User: A tryptophan on one of the target's strands sits against two of the binder's helices. What can mutations do around that site? The target is a NUDIX domain-containing protein from Chloroflexota, possibly just one domain of it.

Target: MTDKNQVASSVWPPKMVVCVGTVVLKEGRALLIRQAEGHSLEGQWSVPWGIVDPDEAPETAAVRETQEESGVTAKVEGLLGYQNLQTPGWIGIAFLCRHVDGVPIPDGYETDAAAYFSLAEMDALSEPIEPWCDWLVRRALNGEHQVIFPEPDNPYQPQMAFL

Starting minibinder: GLEENKELVEFYMKEVKFFIKRAGDKEAIEFAQEVLDEAERYIDSLKTPEEYYVLLNKLQDALVELARGDPMIPFELPELYNQ

Modelled complex:
Amino acid sequence: MTDKNQVASSVWPPKMVVCVGTVVLKEGRALLIRQAEGHSLEGQWSVPWGIVDPDEAPETAAVRETQEESGVTAKVEGLLGYQNLQTPGWIGIAFLCRHVDGVPIPDGYETDAAAYFSLAEMDALSEPIEPWCDWLVRRALNGEHQVIFPEPDNPYQPQMAFL
Amino acid sequence: GLEENKELVEFYMKEVKFFIKRAGDKEAIEFAQEVLDEAERYIDSLKTPEEYYVLLNKLQDALVELARGDPMIPFELPELYNQ
């Protein structure tokens, strides 16, 4: 067997893992969820957070994870930025969102509480807030954050762009 | 190179070991333990980048499954992340 046009399948290095998190604002308050018993952040408050599924856009995952973990329907208003995670090949993308519908209700599995908090209410919490989430949310509530808004005349609709 | 691939495999194995003890999803833990056992069995006998990539992909799948039940899992390893 001399010349065959066979393309052997090859194994590629692992793809990057993209996580998303949301700062959801409503009337001067930000949405936090509390991790349920049996999870690594048990008893701590955090933002809604999760892994982007295959074939899912990051902004779609952001809305989905917020709904799943807190019962809140949110709309993405802009990009806060991205965070390199310490696991090689993992990144997190943070979105600014507004509340659209729903009353915060935990999922009863990963989360056991969900609520909106003002800065003063966050200060009064006796339970810890995960430090990165605490920092991120306080910057947003204080207006100290920057946001990249979606580009409305992007010629490649429906692909959302934050430019 | 192959040495960097082995170091990456070892890093992923340490993360899997850590999260198995702290994750809440029994099915994810069982899957991750099987992957970890395979990695421990074969890590010293791998010879090609593709062999490392097979193991790395399985270890990443394990981390992803463990992380689905623990949203902030990559931030929760101060011993690994502060070294």

Model: That is the target's Trp90, in a site built largely of strands and loops. All structures and binding effects here are computed rather than measured, and may be mistaken. Each variant is compared with its parent, the best design so far.

User: Is the L63K variant predicted to bind more weakly than the starting design, or more strongly?

Model: More strongly, by the prediction, so it becomes the parent. Like leucine, lysine in the binder's third helix packs against the target's Trp90, presumably using its hydrocarbon stem. Other contacts come and go without clearly explaining the gain.

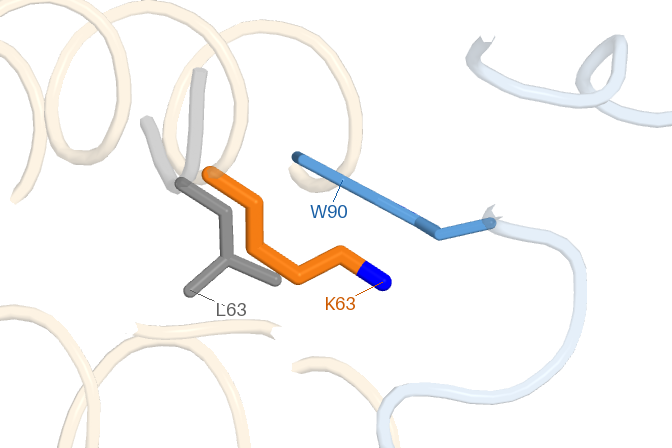
L63K beside the target's Trp90, with the old side chain gray, the new one orange and target residues blue. These views use one predicted model apiece and draw its polar contacts as dashes; the text goes by what most predictions agree on, which may be fewer bonds.

User: Tell me if I73L compromises binding.

Model: Yes, binding is predicted to suffer, so the parent stays. In the fourth helix, isoleucine only grazes the target's Ser40, whereas leucine presses against it. A greasy group may suit that polar neighbor poorly, and the binder's Phe19 also leaves the target's Trp90.

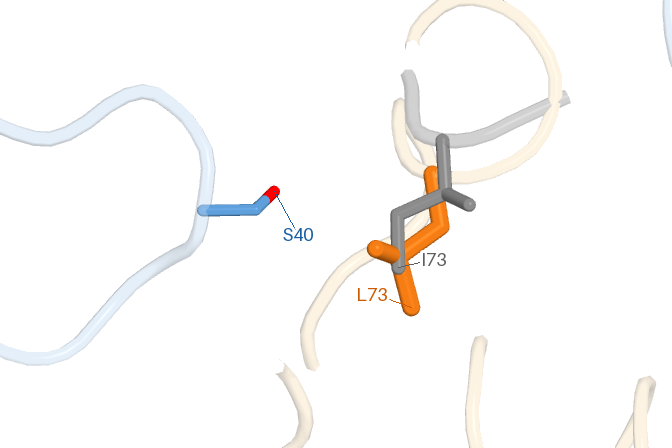
I73L beside the target's Ser40.

User: Does E15Y+A23M+K63R reduce the binder's predicted affinity?

Model: Yes, predicted affinity falls sharply, and the variant is dropped. The binder's Glu15 and Ala23 hardly reach the target, while its Lys63 rests on Trp90. All three replacements are bulkier, but no reliable pose emerges, so contacts cannot identify the cause.

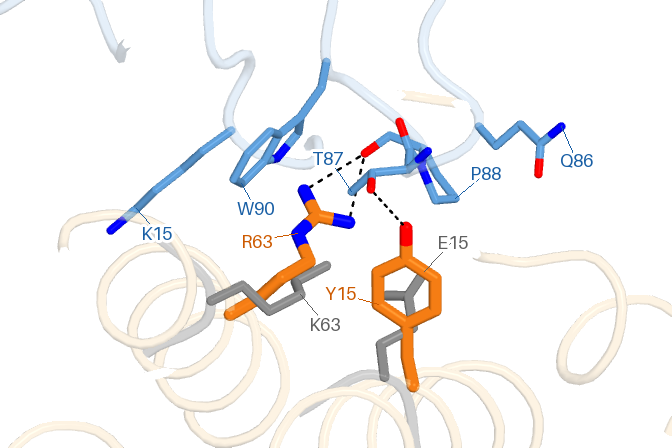
K63R and E15Y with the target's Lys15, Thr87, Pro88 and Trp90.

User: What is the expected binding outcome of P74I?

Model: Improved binding is expected, making this the new parent. Isoleucine in the fourth helix keeps proline's packing against the target's Leu85 and Trp90 but gives up backbone hydrogen bonds with Gln86 and Thr87. The pose shifts, and the binder's Glu15 and Gln60 form hydrogen bonds to Thr87 and Trp90, respectively. The branched side chain may seat the binder better on this hydrophobic patch.

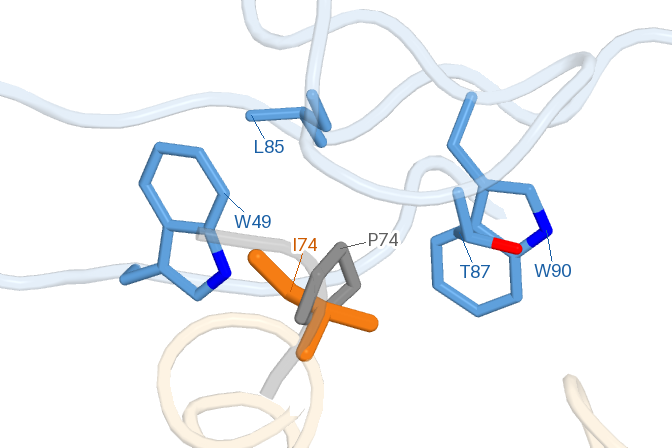
P74I among the target's Trp49, Leu85, Thr87 and Trp90.

User: Is L77V expected to increase affinity?

Model: No, a decrease is expected, and Leu77 stays. This fourth-helix leucine lies against the target's Gln86 and Thr87, which valine seems too short to reach properly. The binder's Glu15 and Lys63 also lose their hydrogen bonds to Thr87.

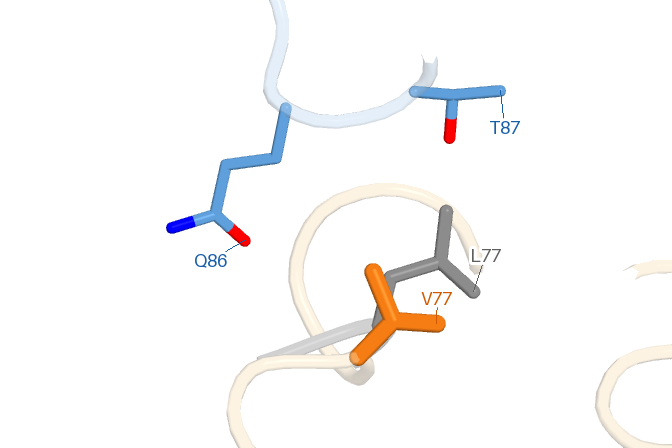
L77V beside the target's Gln86 and Thr87.

User: Would E15Q+D70V be expected to bind more weakly than the parent, or more strongly?

Model: Probably neither; the two are predicted to be roughly equal, so the parent stands. In the first helix, glutamine loses glutamate's hydrogen bond to the target's Thr87. In the loop before the fourth helix, valine gives up aspartate's hydrogen bonds to the target's Ser40 and packs on His39 and Leu41. New contacts may offset the lost bonds.

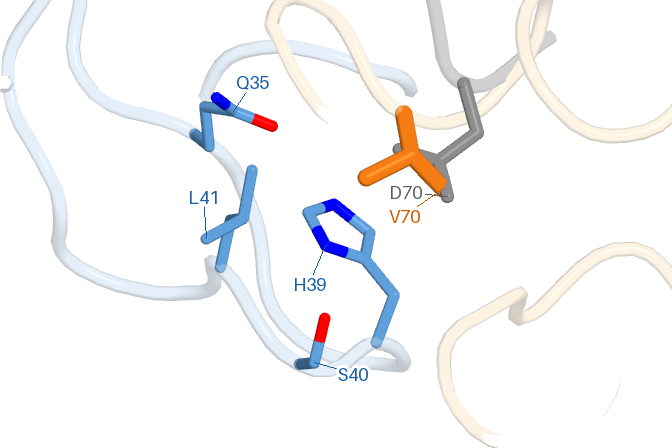
D70V near the target's Gln35, His39, Ser40 and Leu41.

User: Tell me if Y53R+I74L compromises binding.

Model: Yes, severely according to the prediction, and neither mutation is kept. Tyr53 in the binder's third helix covers the target's Val11, Trp12 and Pro13, while arginine retains only Trp12. At position 74, leucine holds the target's Leu85 but loses Trp90. Hydrophobic packing thins in both places, so either could be responsible.

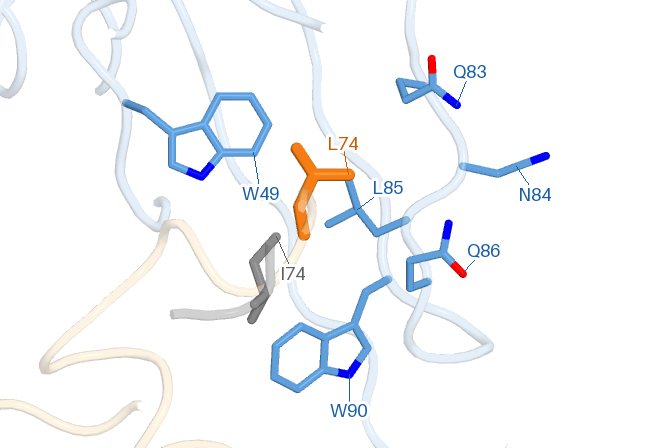
I74L near the target's Trp49, Leu85 and Trp90.

User: Does Y53D reduce the computed affinity?

Model: Yes, predicted affinity decreases, so Tyr53 remains. Aspartate touches the target's Pro14 instead of spanning Val11, Trp12 and Pro13. This isolated mutation suggests that the nonpolar stretch prefers a broad ring to a small charged group.

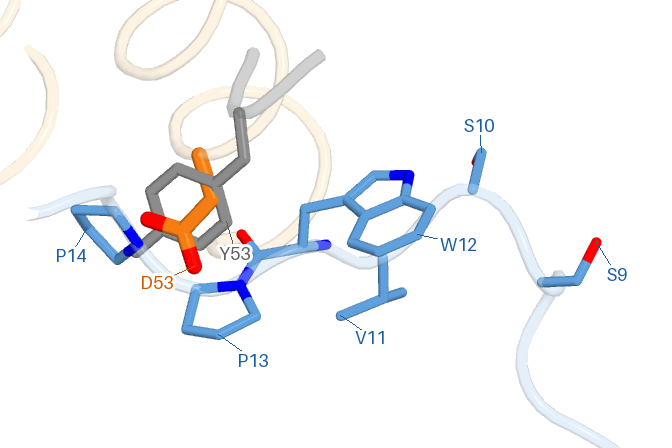
Y53D beside the target's Val11, Trp12, Pro13 and Pro14.

User: What is the expected binding outcome of F11L+R22K?

Model: Binding is predicted to improve, and both first-helix mutations carry forward. Leucine packs on the target's Pro88 as phenylalanine does. Arginine only brushes the target's Gly38, and lysine finds no lasting partner. The binder's Leu8 and Tyr12 regain contact with Pro88, perhaps because the smaller leucine lets the helix settle, though neither mutation can be credited separately.

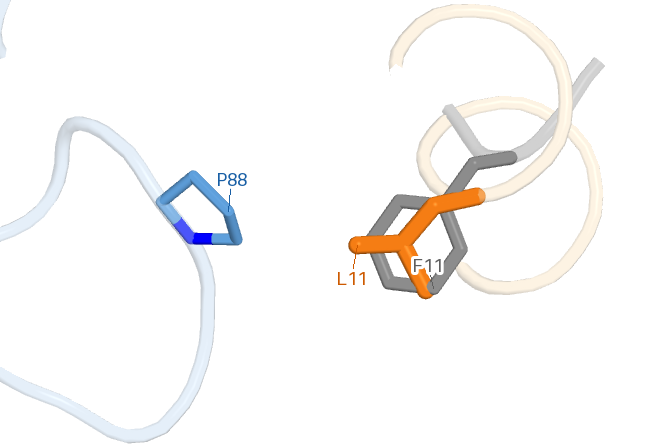
F11L beside the target's Pro88.

User: Is K63E+I73L+I74L expected to increase affinity?

Model: No, a large decrease is expected, so the parent stays. Position 63 trades a hydrogen bond to the target's Thr87 for one to Trp90, and Leu73 again presses on Ser40. The binder's Ile74 contacts Trp49, Leu85, Thr87 and Trp90, whereas leucine keeps only Trp90. Shape may matter there, but I73L is unfavorable by itself and the charge reversal could contribute too.

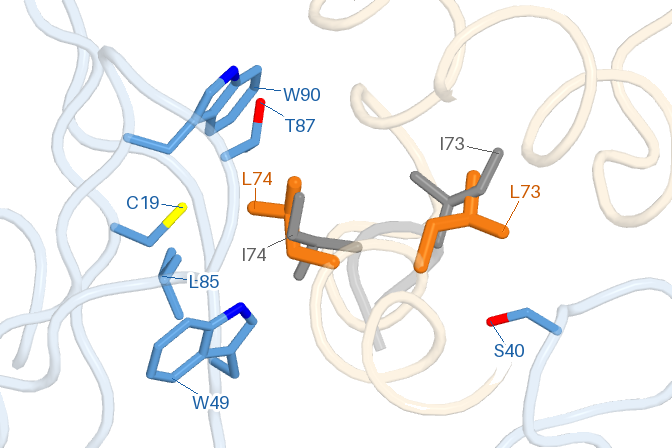
I74L and I73L near the target's Ser40, Trp49, Leu85 and Trp90.

User: Is Y12L+E76S predicted to bind more weakly, or more strongly?

Model: About equally, as modelled, and the parent is retained. In the first helix, leucine loses tyrosine's packing and hydrogen bond with the target's Pro88. In the fourth, serine largely abandons glutamate's contacts with the target's Ser40 and Leu41. New hydrogen bonds from the binder's Asn57 and Gln60 to the target's backbone may compensate.

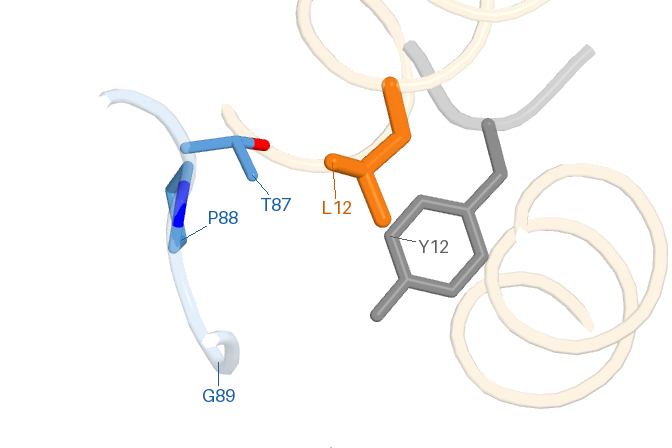
Y12L beside the target's Thr87, Pro88 and Gly89.

User: Tell me if F75Q compromises binding.

Model: Yes, a steep loss is predicted, so Phe75 stays. This fourth-helix ring nestles among the target's Leu41, Trp49, Glu130 and Trp132, while glutamine merely skims Gln86 and Glu130. The binder's neighboring Ile74 also loses Trp49. A polar amide apparently cannot replace a ring in this aromatic pocket.

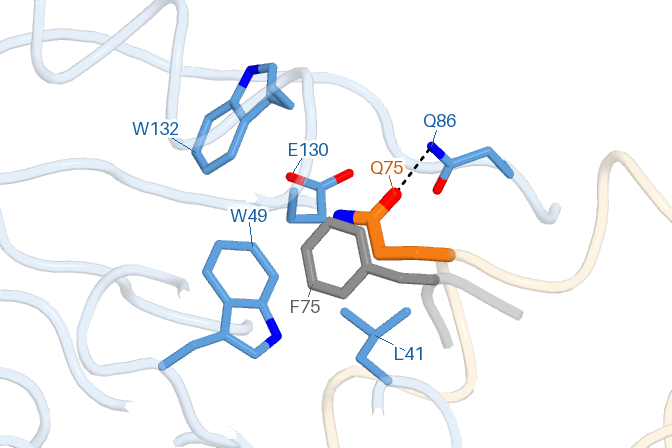
F75Q among the target's Leu41, Trp49, Glu130 and Trp132.

User: Does L11F+E76Q reduce predicted affinity?

Model: Yes, modelled affinity decreases, and the variant is set aside. The restored phenylalanine still packs on the target's Pro88. Glutamine keeps glutamate's packing on the target's Ser40 and Leu41, but its hydrogen bond goes to the backbone of Ser40 rather than Leu41. The binder's Phe75 loses Leu41. The result fits a preference for leucine at position 11 without isolating it.

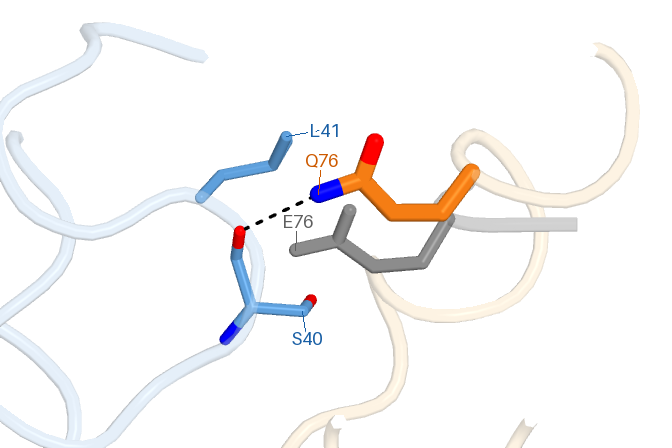
E76Q beside the target's Ser40 and Leu41.

User: What is the expected binding outcome of Y12L+N57D+I73T?

Model: Improved binding is predicted, and all three enter the parent. The binder's Leu12 packs on the target's Trp12, whereas tyrosine engages Pro88. In the third helix, Asp57 hydrogen-bonds to that tryptophan instead of the backbone of the target's Lys15, whose positive charge may favor it. Threonine turns isoleucine's glancing contact with Ser40 into a hydrogen bond. The binder's N-terminus also engages the target from Ser9 to Val11. No mutation can take sole credit.

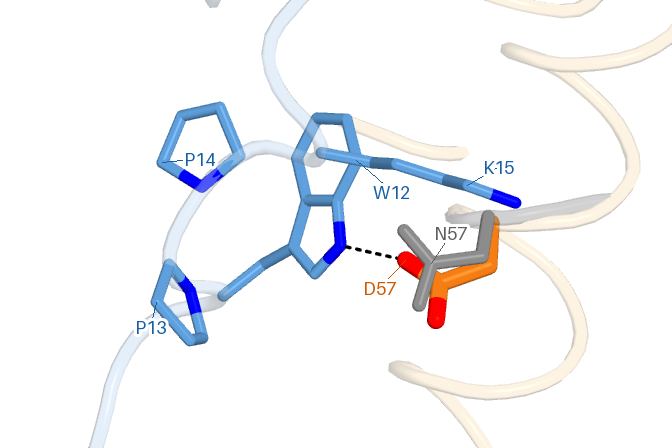
N57D near the target's Trp12, Pro13, Pro14 and Lys15.

User: Is P49L expected to increase affinity?

Model: No, a large decrease is expected, so Pro49 is kept. It begins the binder's third helix and rests on the target's Val7, whereas leucine only grazes Ser9 and Ser10. Further along that helix, Asp57 and Gln60 lose packing on the target's Lys15 and Val17, respectively. Proline's rigidity may help hold this end in place.

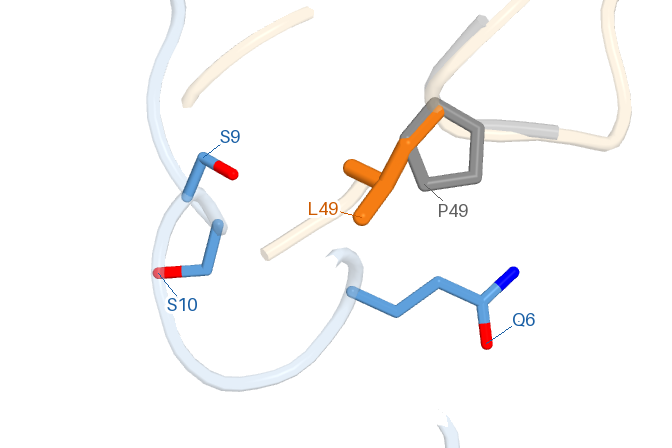
P49L near the target's Gln6, Ser9 and Ser10, with the old binder laid onto the new pose.

User: Which design comes out best?

Model: The one carrying F11L+Y12L+R22K+N57D+L63K+I73T+P74I. It is predicted to bind far better than the starting design, with a confidently modelled interface.

Final sequence: GLEENKELVELLMKEVKFFIKKAGDKEAIEFAQEVLDEAERYIDSLKTPEEYYVLLDKLQDAKVELARGDPMTIFELPELYNQ

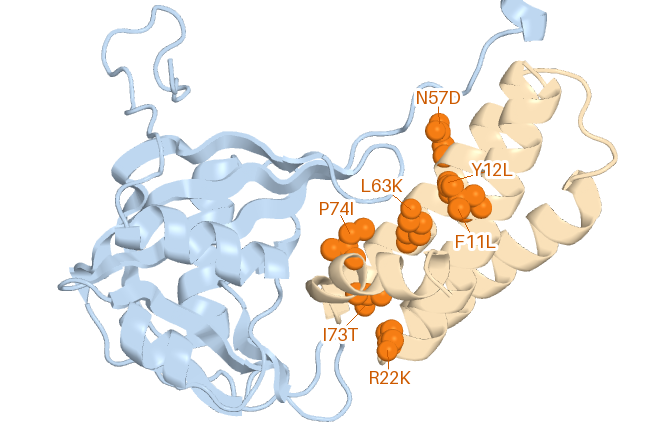
The final complex, with the target pale blue, the binder pale orange and side chains that differ from the start as orange spheres.

User: What does this target want from a binder?

Model: The predictions favor well-fitted hydrophobic side chains around its tryptophans. The binder's Phe75 fills the pocket by Trp49 and Trp132, Ile74 spans Trp49, Leu85 and Trp90, and Tyr53 covers Val11 through Pro13. Leu77 supplies reach toward Thr87, and Pro49 rests on Val7.

Lysine is favored over leucine at binder position 63, where it ends up packing on Trp90 and hydrogen-bonding to Thr87. Leu11, Leu12, Lys22, Asp57 and Thr73 belong to favorable combinations but are unproven individually. The binder's Glu15 and Asp70 appear more negotiable.

The predictions argue against swapping the rings at binder positions 53 and 75 for the polar side chains tried, shortening Leu77, or putting leucine at 49 or 73. Leucine at 74 is also suspect, though it appears only alongside other mutations.